Interviewer: The target is a restriction endonuclease from Glycomyces, possibly one domain of it: MFEFPIRLIPGVGIDGAHFGEPRSAHRESLGDFDSFTRGNPEVLVDIYVPSMVTLEYDDNDNLKYLQIANNQAQVYWEDVQLSDEPVEQVRAAMRARGHEPVTVVNVDFYPELGLRLGVEWTDLGGPNEDREGELVREISLIQEETELAELQRKIREMGA

The starting minibinder is: MTELEKKLVKLFEEFKENLDDYEKREELYKKISRTFDKILKEAKNKKEVSPTLIKLAKQFLYIRAKYGNKQ

Structure prediction before any mutation:
Amino acid sequence: MFEFPIRLIPGVGIDGAHFGEPRSAHRESLGDFDSFTRGNPEVLVDIYVPSMVTLEYDDNDNLKYLQIANNQAQVYWEDVQLSDEPVEQVRAAMRARGHEPVTVVNVDFYPELGLRLGVEWTDLGGPNEDREGELVREISLIQEETELAELQRKIREMGA
Amino acid sequence: MTELEKKLVKLFEEFKENLDDYEKREELYKKISRTFDKILKEAKNKKEVSPTLIKLAKQFLYIRAKYGNKQ
């Protein structure tokens, strides 16, 4: 089972789920899971509880993409806590380390890391106050070679 | 089930009934997310993970994964 804190390692994945590993190995080792389809074309996504880590696999059934949607998780890249933090605080920390995001709607993309940060607004004020404002709530990692290769291909197609 | 868990179940039902009303769906998603945050915070404080929490977490993550942010 996945245990927090989780450390993202660009190009590699996370403890217990490395890019290129087969779905069957994760289902055997990571405890309780369920599955659903999403996207167009639809792909089969495995979700591991209670961590709320989702894993997606390529056409050879090997790990390609992971997402952490647990709002109360401790998720790090290097020494930067990403999860449930104010997005501007995360942006500042990433910029201090030389990484500028590309923002589309409410997602920050760091393609050189294969990292995507989904942002949600929250208003959890009052006696159970926690964080308020635009917070990082979804964290995704994809192998950066894949993301860079797609960008390079797109650039070549535009220039040809 | 706790009162927060009952509230979340009702919100899931409303969400599924309003998939075609984009504005209403977004409003319900925000309420769902907020309510789930409170449930998780309580479970973390009690260090308890119940079968009910697991079921609700799967339902919420399904909604977030299918209808939430995706590139």
């Amino acid at each position: 089972m996945f245990e927090f804190p989780i450390r993202l390692i660009p190009g590699v994945g996370i403890d217990g789920a490395h890019f290129g590993e087969p779905r069957s190995a994760h289902r055997e080792s990571l405890g309780d899971f369920d599955s659903f389809t999403r996207g167009n074309p639809e792909v089969l996504v495995d979700i591991y509880v209670p961590s709320m880590v989702t894993l997606e696999y390529d056409d050879n059934d090997n790990l390609k993409y992971l997402q952490i949607a647990n709002n109360q998780a401790q998720v790090y890249w290097e020494d930067v806590q990403l999860s449930d933090e104010p997005v501007e605080q995360v942006r500042a920390a990433m910029r201090a380390r030389g990484h500028e995001p590309v923002t589309v709607v409410n997602v920050d993309f760091y393609p050189e890391l294969g990292l995507r940060l989904g942002v949600e607004w929250t208003d959890l004020g009052g006696p159970n106050e926690d964080r308020e404002g635009e917070l990082v709530r979804e964290i995704s990692l994809i192998q950066e070679e894949t993301e860079l290769a797609e960008l390079q291909r797109k650039i070549r197609e535009m220039g040809a | 089930m706790t009162e927060l868990e009952k509230k979340l179940v009702k919100l899931f039902e409303e969400f599924k009934e309003n998939l075609d009303d984009y504005e209403k769906r977004e409003e319900l998603y925000k309420k769902i997310s907020r309510t789930f945050d409170k449930i998780l915070k309580e479970a973390k404080n009690k260090k308890e993970v119940s079968p009910t929490l697991i079921k609700l977490a799967k339902q919420f993550l399904y909604i977030r994964a299918k209808y939430g942010n995706k590139q």

Designer: Every structure and verdict here comes from computational prediction, not from measurement.

Interviewer: What does p.Leu40Phe/p.Leu61Ile/p.Arg64Asn do to the binder?

Designer: Leu40 rests against target Gln72, and Leu61 against target Ile47 and Met52. Arg64 forms a salt bridge with target Glu120 and hydrogen bonds to Asn71 and the Ala69 and Arg137 backbones. The variant is inferior by the score and cannot be placed reliably. Losing the arginine's network may contribute.

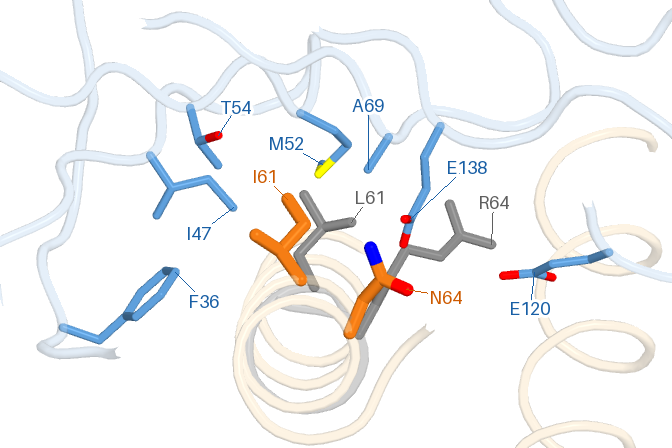
Binder p.Leu61Ile/p.Arg64Asn is overlaid on the earlier pose, with old side chains gray, new ones orange, and target residues including Met52 and Glu120 blue. Only one of the repeated predictions is pictured each time, with dashes for its possible hydrogen bonds; the text follows the consensus of the predictions, so the two can differ.

Interviewer: And p.Arg34Asn/p.Arg64Asn/p.Lys70Glu?

Designer: Besides Arg64, this replaces Arg34, which pairs with target Asp123, and Lys70, which lies near target Arg38. The predicted effect is negative, with no dependable pose. Removing salt bridges may outweigh any relief of charge repulsion.

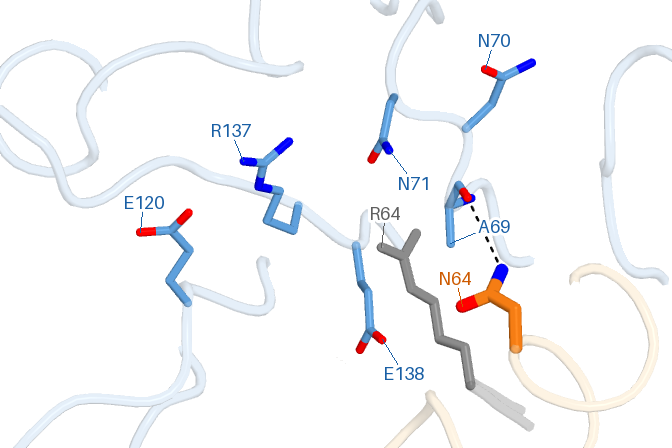
Binder p.Arg64Asn appears with target Asn71, Glu120 and Arg137.

Interviewer: What about p.Ser33Asp/p.Tyr62Arg/p.Ala65Leu?

Designer: Ser33 hydrogen bonds to target Glu120, Tyr62 leans on target Phe36, and the Ala65 backbone bonds to target Arg38. The calculation disfavors this variant and leaves its placement uncertain. Aspartate might repel Glu120.

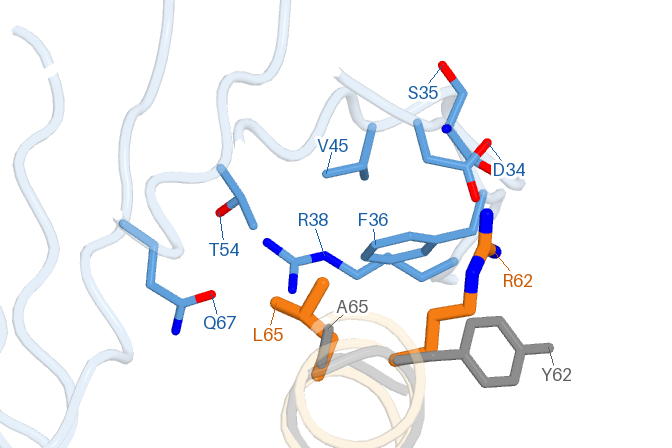
Binder p.Tyr62Arg/p.Ala65Leu is overlaid on the earlier pose beside target Phe36 and Arg38.

Interviewer: How does p.Tyr62Lys fare alone?

Designer: It replaces the helix 3 ring lying against target Phe36. This is predicted to be advantageous and becomes the baseline. Lysine keeps that contact, plausibly through its hydrocarbon stem. The pose also shifts, bringing binder Leu53 against target Val49, which may explain the gain.

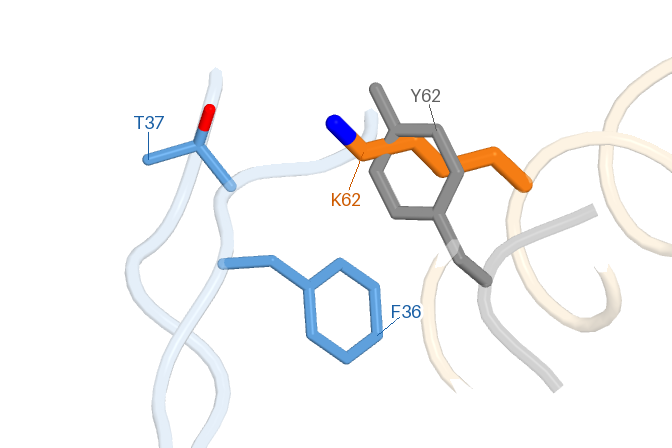
Binder p.Tyr62Lys appears with target Phe36 and Thr37.

Interviewer: What comes of p.Ala65Asn/p.Asn69Tyr/p.Lys70Arg?

Designer: In this baseline, Ala65 and Lys70 lack steady partners, while Asn69, in the loop after helix 3, hydrogen bonds to target Asn106. The variant is superior by the score, and all three changes carry forward. Tyr69 lies across target Asn106, Gly118, Val119, Glu120 and Glu138, hydrogen bonding to Glu120. Asn65 has no stable contact, and Arg70 approaches the like-charged target Arg116. The ring's broad packing may help, though its contribution is not isolated.

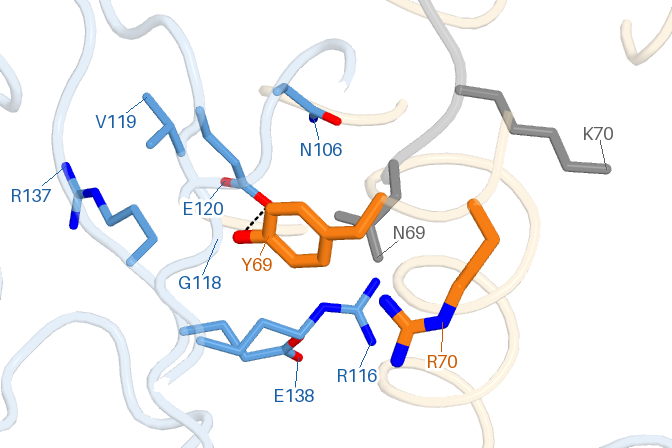
Binder p.Asn69Tyr/p.Lys70Arg appears with target Asn106, Arg116 and Glu120.

Interviewer: And p.Ser33Asn/p.Arg34Ile/p.Leu61Tyr?

Designer: Ser33 now bonds to target Asn71, Arg34 pairs with target Asp123, and Leu61 nestles against target Phe36 and Met52. The predicted effect is strongly negative, and no convincing arrangement emerges. Tyrosine may crowd the hydrophobic patch, while isoleucine cannot form a salt bridge.

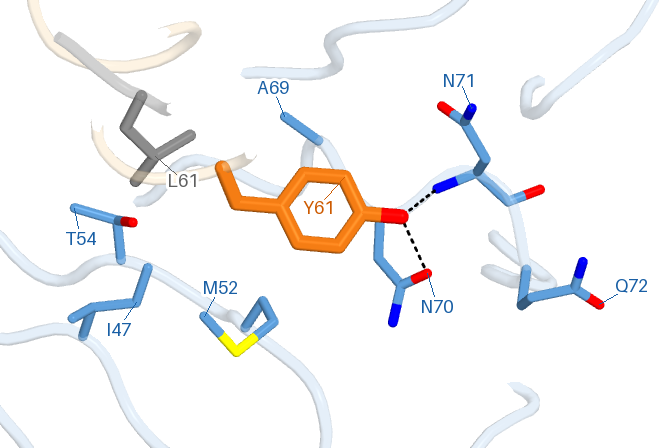
Binder p.Leu61Tyr appears with target Ile47, Met52 and Thr54.

Interviewer: What happens with p.Lys30Glu/p.Lys58Ser/p.Arg64Trp?

Designer: Lys30 only grazes target Trp121, whereas Lys58 and Arg64 form salt bridges with target Asp34 and Glu120, respectively. This variant is heavily disfavored by the calculation, its pose unresolved. Stripping positive charge probably suits these acidic partners poorly.

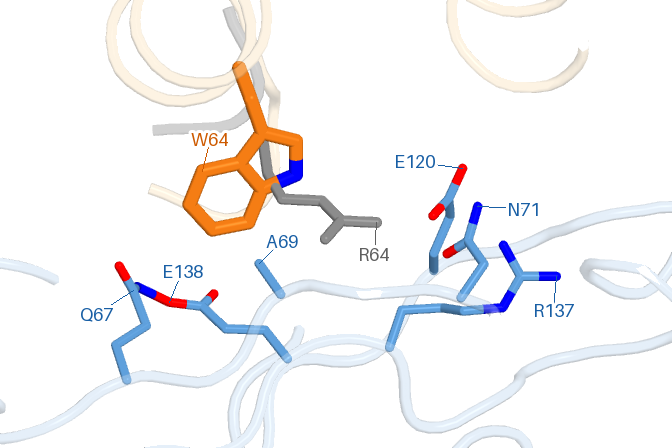
Binder p.Arg64Trp appears with target Asn71, Glu120 and Glu138.

Interviewer: How about p.Ala57Leu/p.Leu61Met/p.Arg70Met?

Designer: Ala57 and Leu61 both meet target Met52 from helix 3, and Arg70 sits near target Arg116. The combination is predicted to be very damaging. Without a trustworthy pose, crowding at binder position 57 is only a guess.

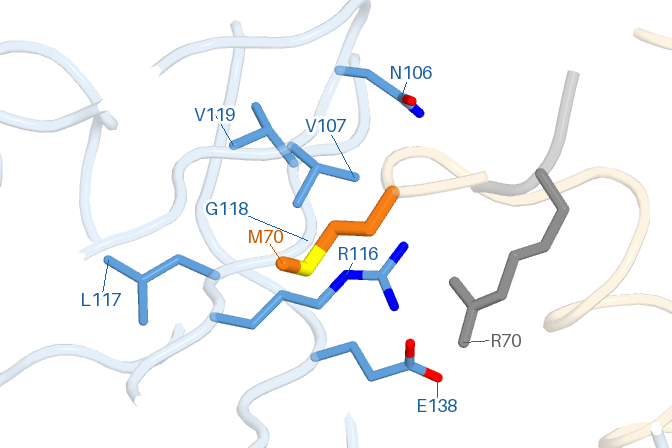
Binder p.Arg70Met is overlaid on the earlier pose beside target Val107 and Arg116.

Interviewer: And p.Tyr29Arg/p.Asp37Asn/p.Ala57Glu?

Designer: From helix 2, Tyr29 bonds to target Glu120 and Asp37 to target Asn71 and Gln72, while Ala57 touches target Met52. The result is far inferior by the score. In a shifted pose, Arg29 has no steady partner, Asn37 bonds to target Arg137, and Glu57 bonds to target Asn71. Binder Arg34 loses its salt bridge, and binder Phe36 leaves target Met52. A charge beside that methionine may displace the binder.

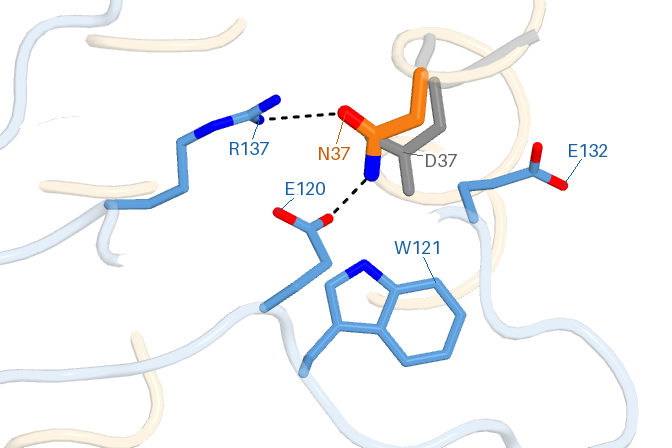
Binder p.Asp37Asn appears with target Glu132 and Arg137, the old binder overlaid on the new pose.

Interviewer: What does p.Tyr29Gln/p.Ser33Asn/p.Arg70Lys do?

Designer: Tyr29 and Ser33 bond to target Glu120 and Asn71, respectively, and Arg70 neighbors target Arg116. The calculation strongly disfavors the variant and finds no reliable placement. The replacements remain polar, but perhaps have unsuitable reach for those bonds.

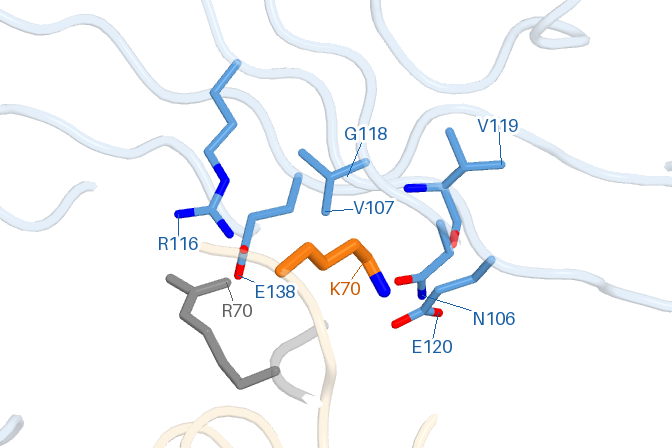
Binder p.Arg70Lys is overlaid on the earlier pose beside target Asn106 and Arg116.

Interviewer: What about p.Val49Phe/p.Ala57Val/p.Tyr69Asn?

Designer: The binder's loop residue Val49 touches the target's own Val49 and Pro50, Ala57 meets target Met52, and Tyr69 covers the strand around target Gly118. The predicted effect is sharply negative, with the docking uncertain. Lost ring packing and added bulk elsewhere are both plausible causes.

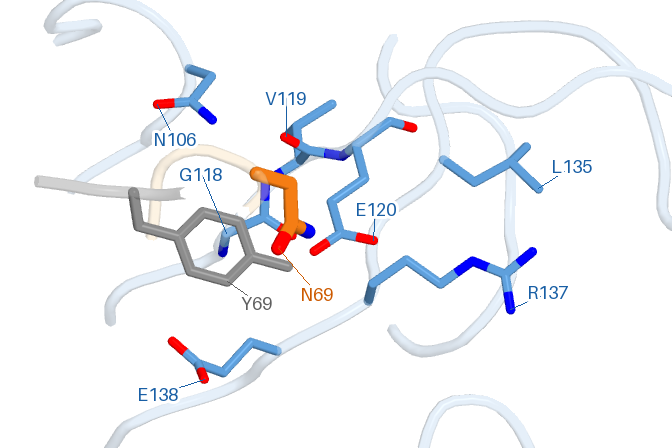
Binder p.Tyr69Asn is overlaid on the earlier pose beside target Gly118, Glu120 and Glu138.

Interviewer: And p.Tyr29Asn/p.Leu53Ser/p.Arg64Thr?

Designer: Tyr29 and Arg64 both engage target Glu120, while Leu53 rests on target Val49. This is predicted to be severely damaging, and no credible pose results. The shorter side chains may fail to reach those partners.

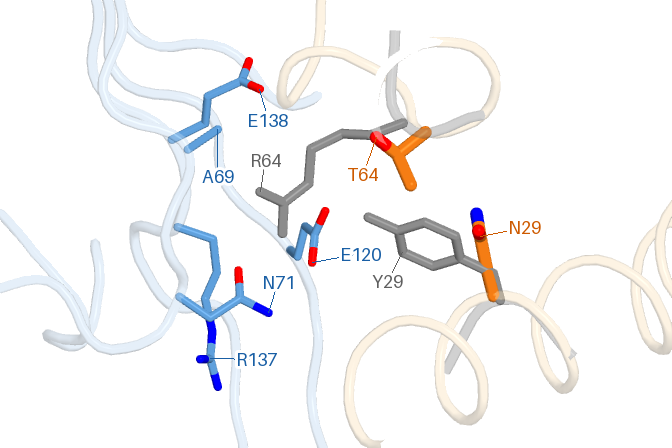
Binder p.Tyr29Asn/p.Arg64Thr is overlaid on the earlier pose beside target Asn71 and Glu120.

Interviewer: How does p.Ser33Thr fare?

Designer: Ser33 hydrogen bonds to target Asn71. The change is inferior by the score. Threonine merely brushes Asn71, although binder Tyr69 gains contact with target Arg137. The extra methyl group may keep the hydroxyl from its bonding position.

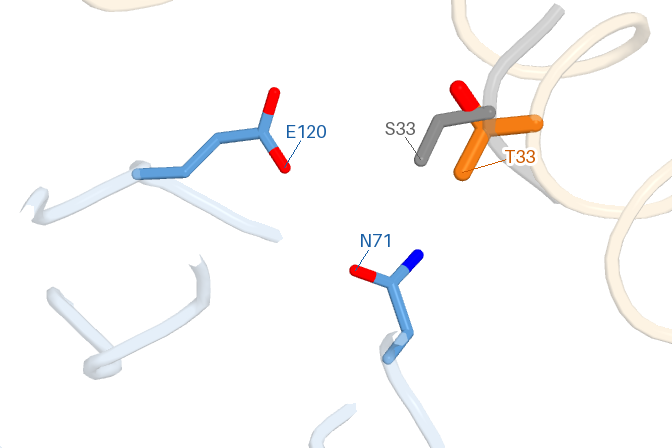
Binder p.Ser33Thr appears with target Asn71 and Glu120.

Interviewer: What happens with p.Leu40Met/p.Asn45Lys/p.Arg64His?

Designer: On helix 2, Leu40 touches target Pro50 and Met52, and Asn45 has no steady partner. Arg64 engages target Ala69, Asn71 and Glu120. The calculation favors this variant, making it the baseline. The pose shifts, with Met40 against target Gln72, His64 hydrogen bonded to target Glu138, and Lys45 free. Binder Tyr29 and Ser33 lose their hydrogen bonds, but binder Asp37 pairs with target Arg137 and joins binder Lys38 against target Leu124. This reseating may compensate for the arginine's loss, though no single change can take the credit.

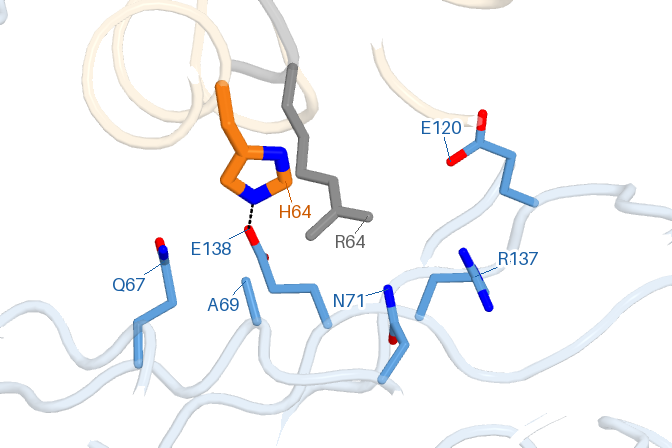
Binder p.Arg64His appears with target Asn71, Glu120 and Glu138.

Interviewer: And p.Lys47Gly?

Designer: Lys47 sits in a loop without lasting target contact. The change is predicted to be tolerated, scoring about the same, and is not kept. Glycine also lacks a partner, which probably explains the indifference, while binder Tyr69 trades packing against target Asn106 for Glu120.

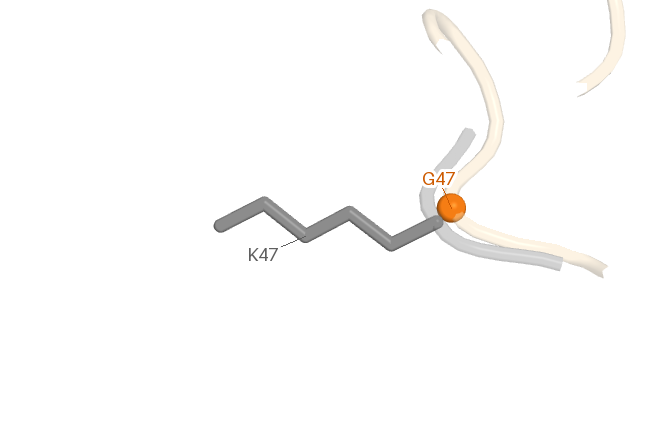
Binder p.Lys47Gly appears with no target residue close enough to draw.

Interviewer: What about p.Arg34Lys/p.Phe36Arg/p.Lys41Glu?

Designer: Along helix 2, Arg34 touches target Leu124, binder Phe36 meets target Met52, and Lys41 pairs with target Asp130. The variant is far inferior by the score and has no dependable pose. Glutamate may repel Asp130, and arginine probably suits the methionine poorly.

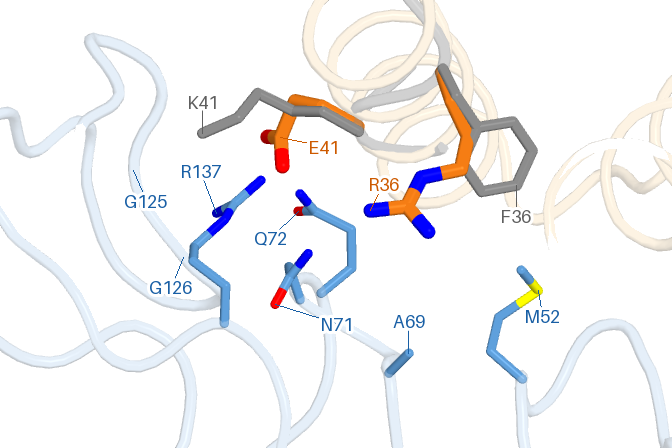
Binder p.Phe36Arg/p.Lys41Glu is overlaid on the earlier pose beside target Met52, Gln72 and Gly125.

Interviewer: Which design is best overall?

Designer: The one carrying p.Leu40Met/p.Asn45Lys/p.Tyr62Lys/p.Arg64His/p.Ala65Asn/p.Asn69Tyr/p.Lys70Arg. It is far superior to the start by the score, with a confidently predicted interface: MTELEKKLVKLFEEFKENLDDYEKREELYKKISRTFDKIMKEAKKKKEVSPTLIKLAKQFLKIHNKYGYRQ

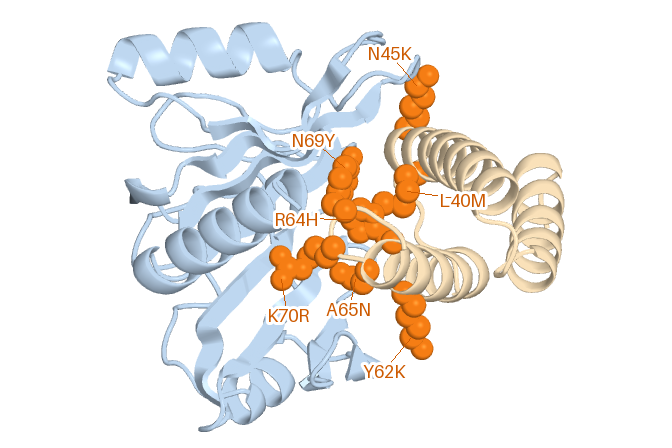
The whole complex shows the target pale blue, the binder pale orange, and side chains differing from the start as orange spheres.

Interviewer: What does this target want from a binder?

Designer: The predictions favor a hydrophobic center, with binder Phe36, Ala57, Phe60 and Leu61 around target Met52. Complementary charges flank it: binder Asp37, Lys41 and Lys62 pair with target Arg137, Asp130 and Asp34, respectively. Beyond these, the favored design has hydrogen bonding side chains, His64 for target Glu138 and Asn65 for target Arg38, Thr54 and Gln67, plus an aromatic Tyr69 over target Gly118.

They disfavor charge or extra bulk at binder position 57, charge at 36, an acid at 41, and asparagine, threonine or tryptophan at 64, although each warning comes from combined changes. Threonine at 33 is disfavored on its own, in the pose where serine bonds to target Asn71.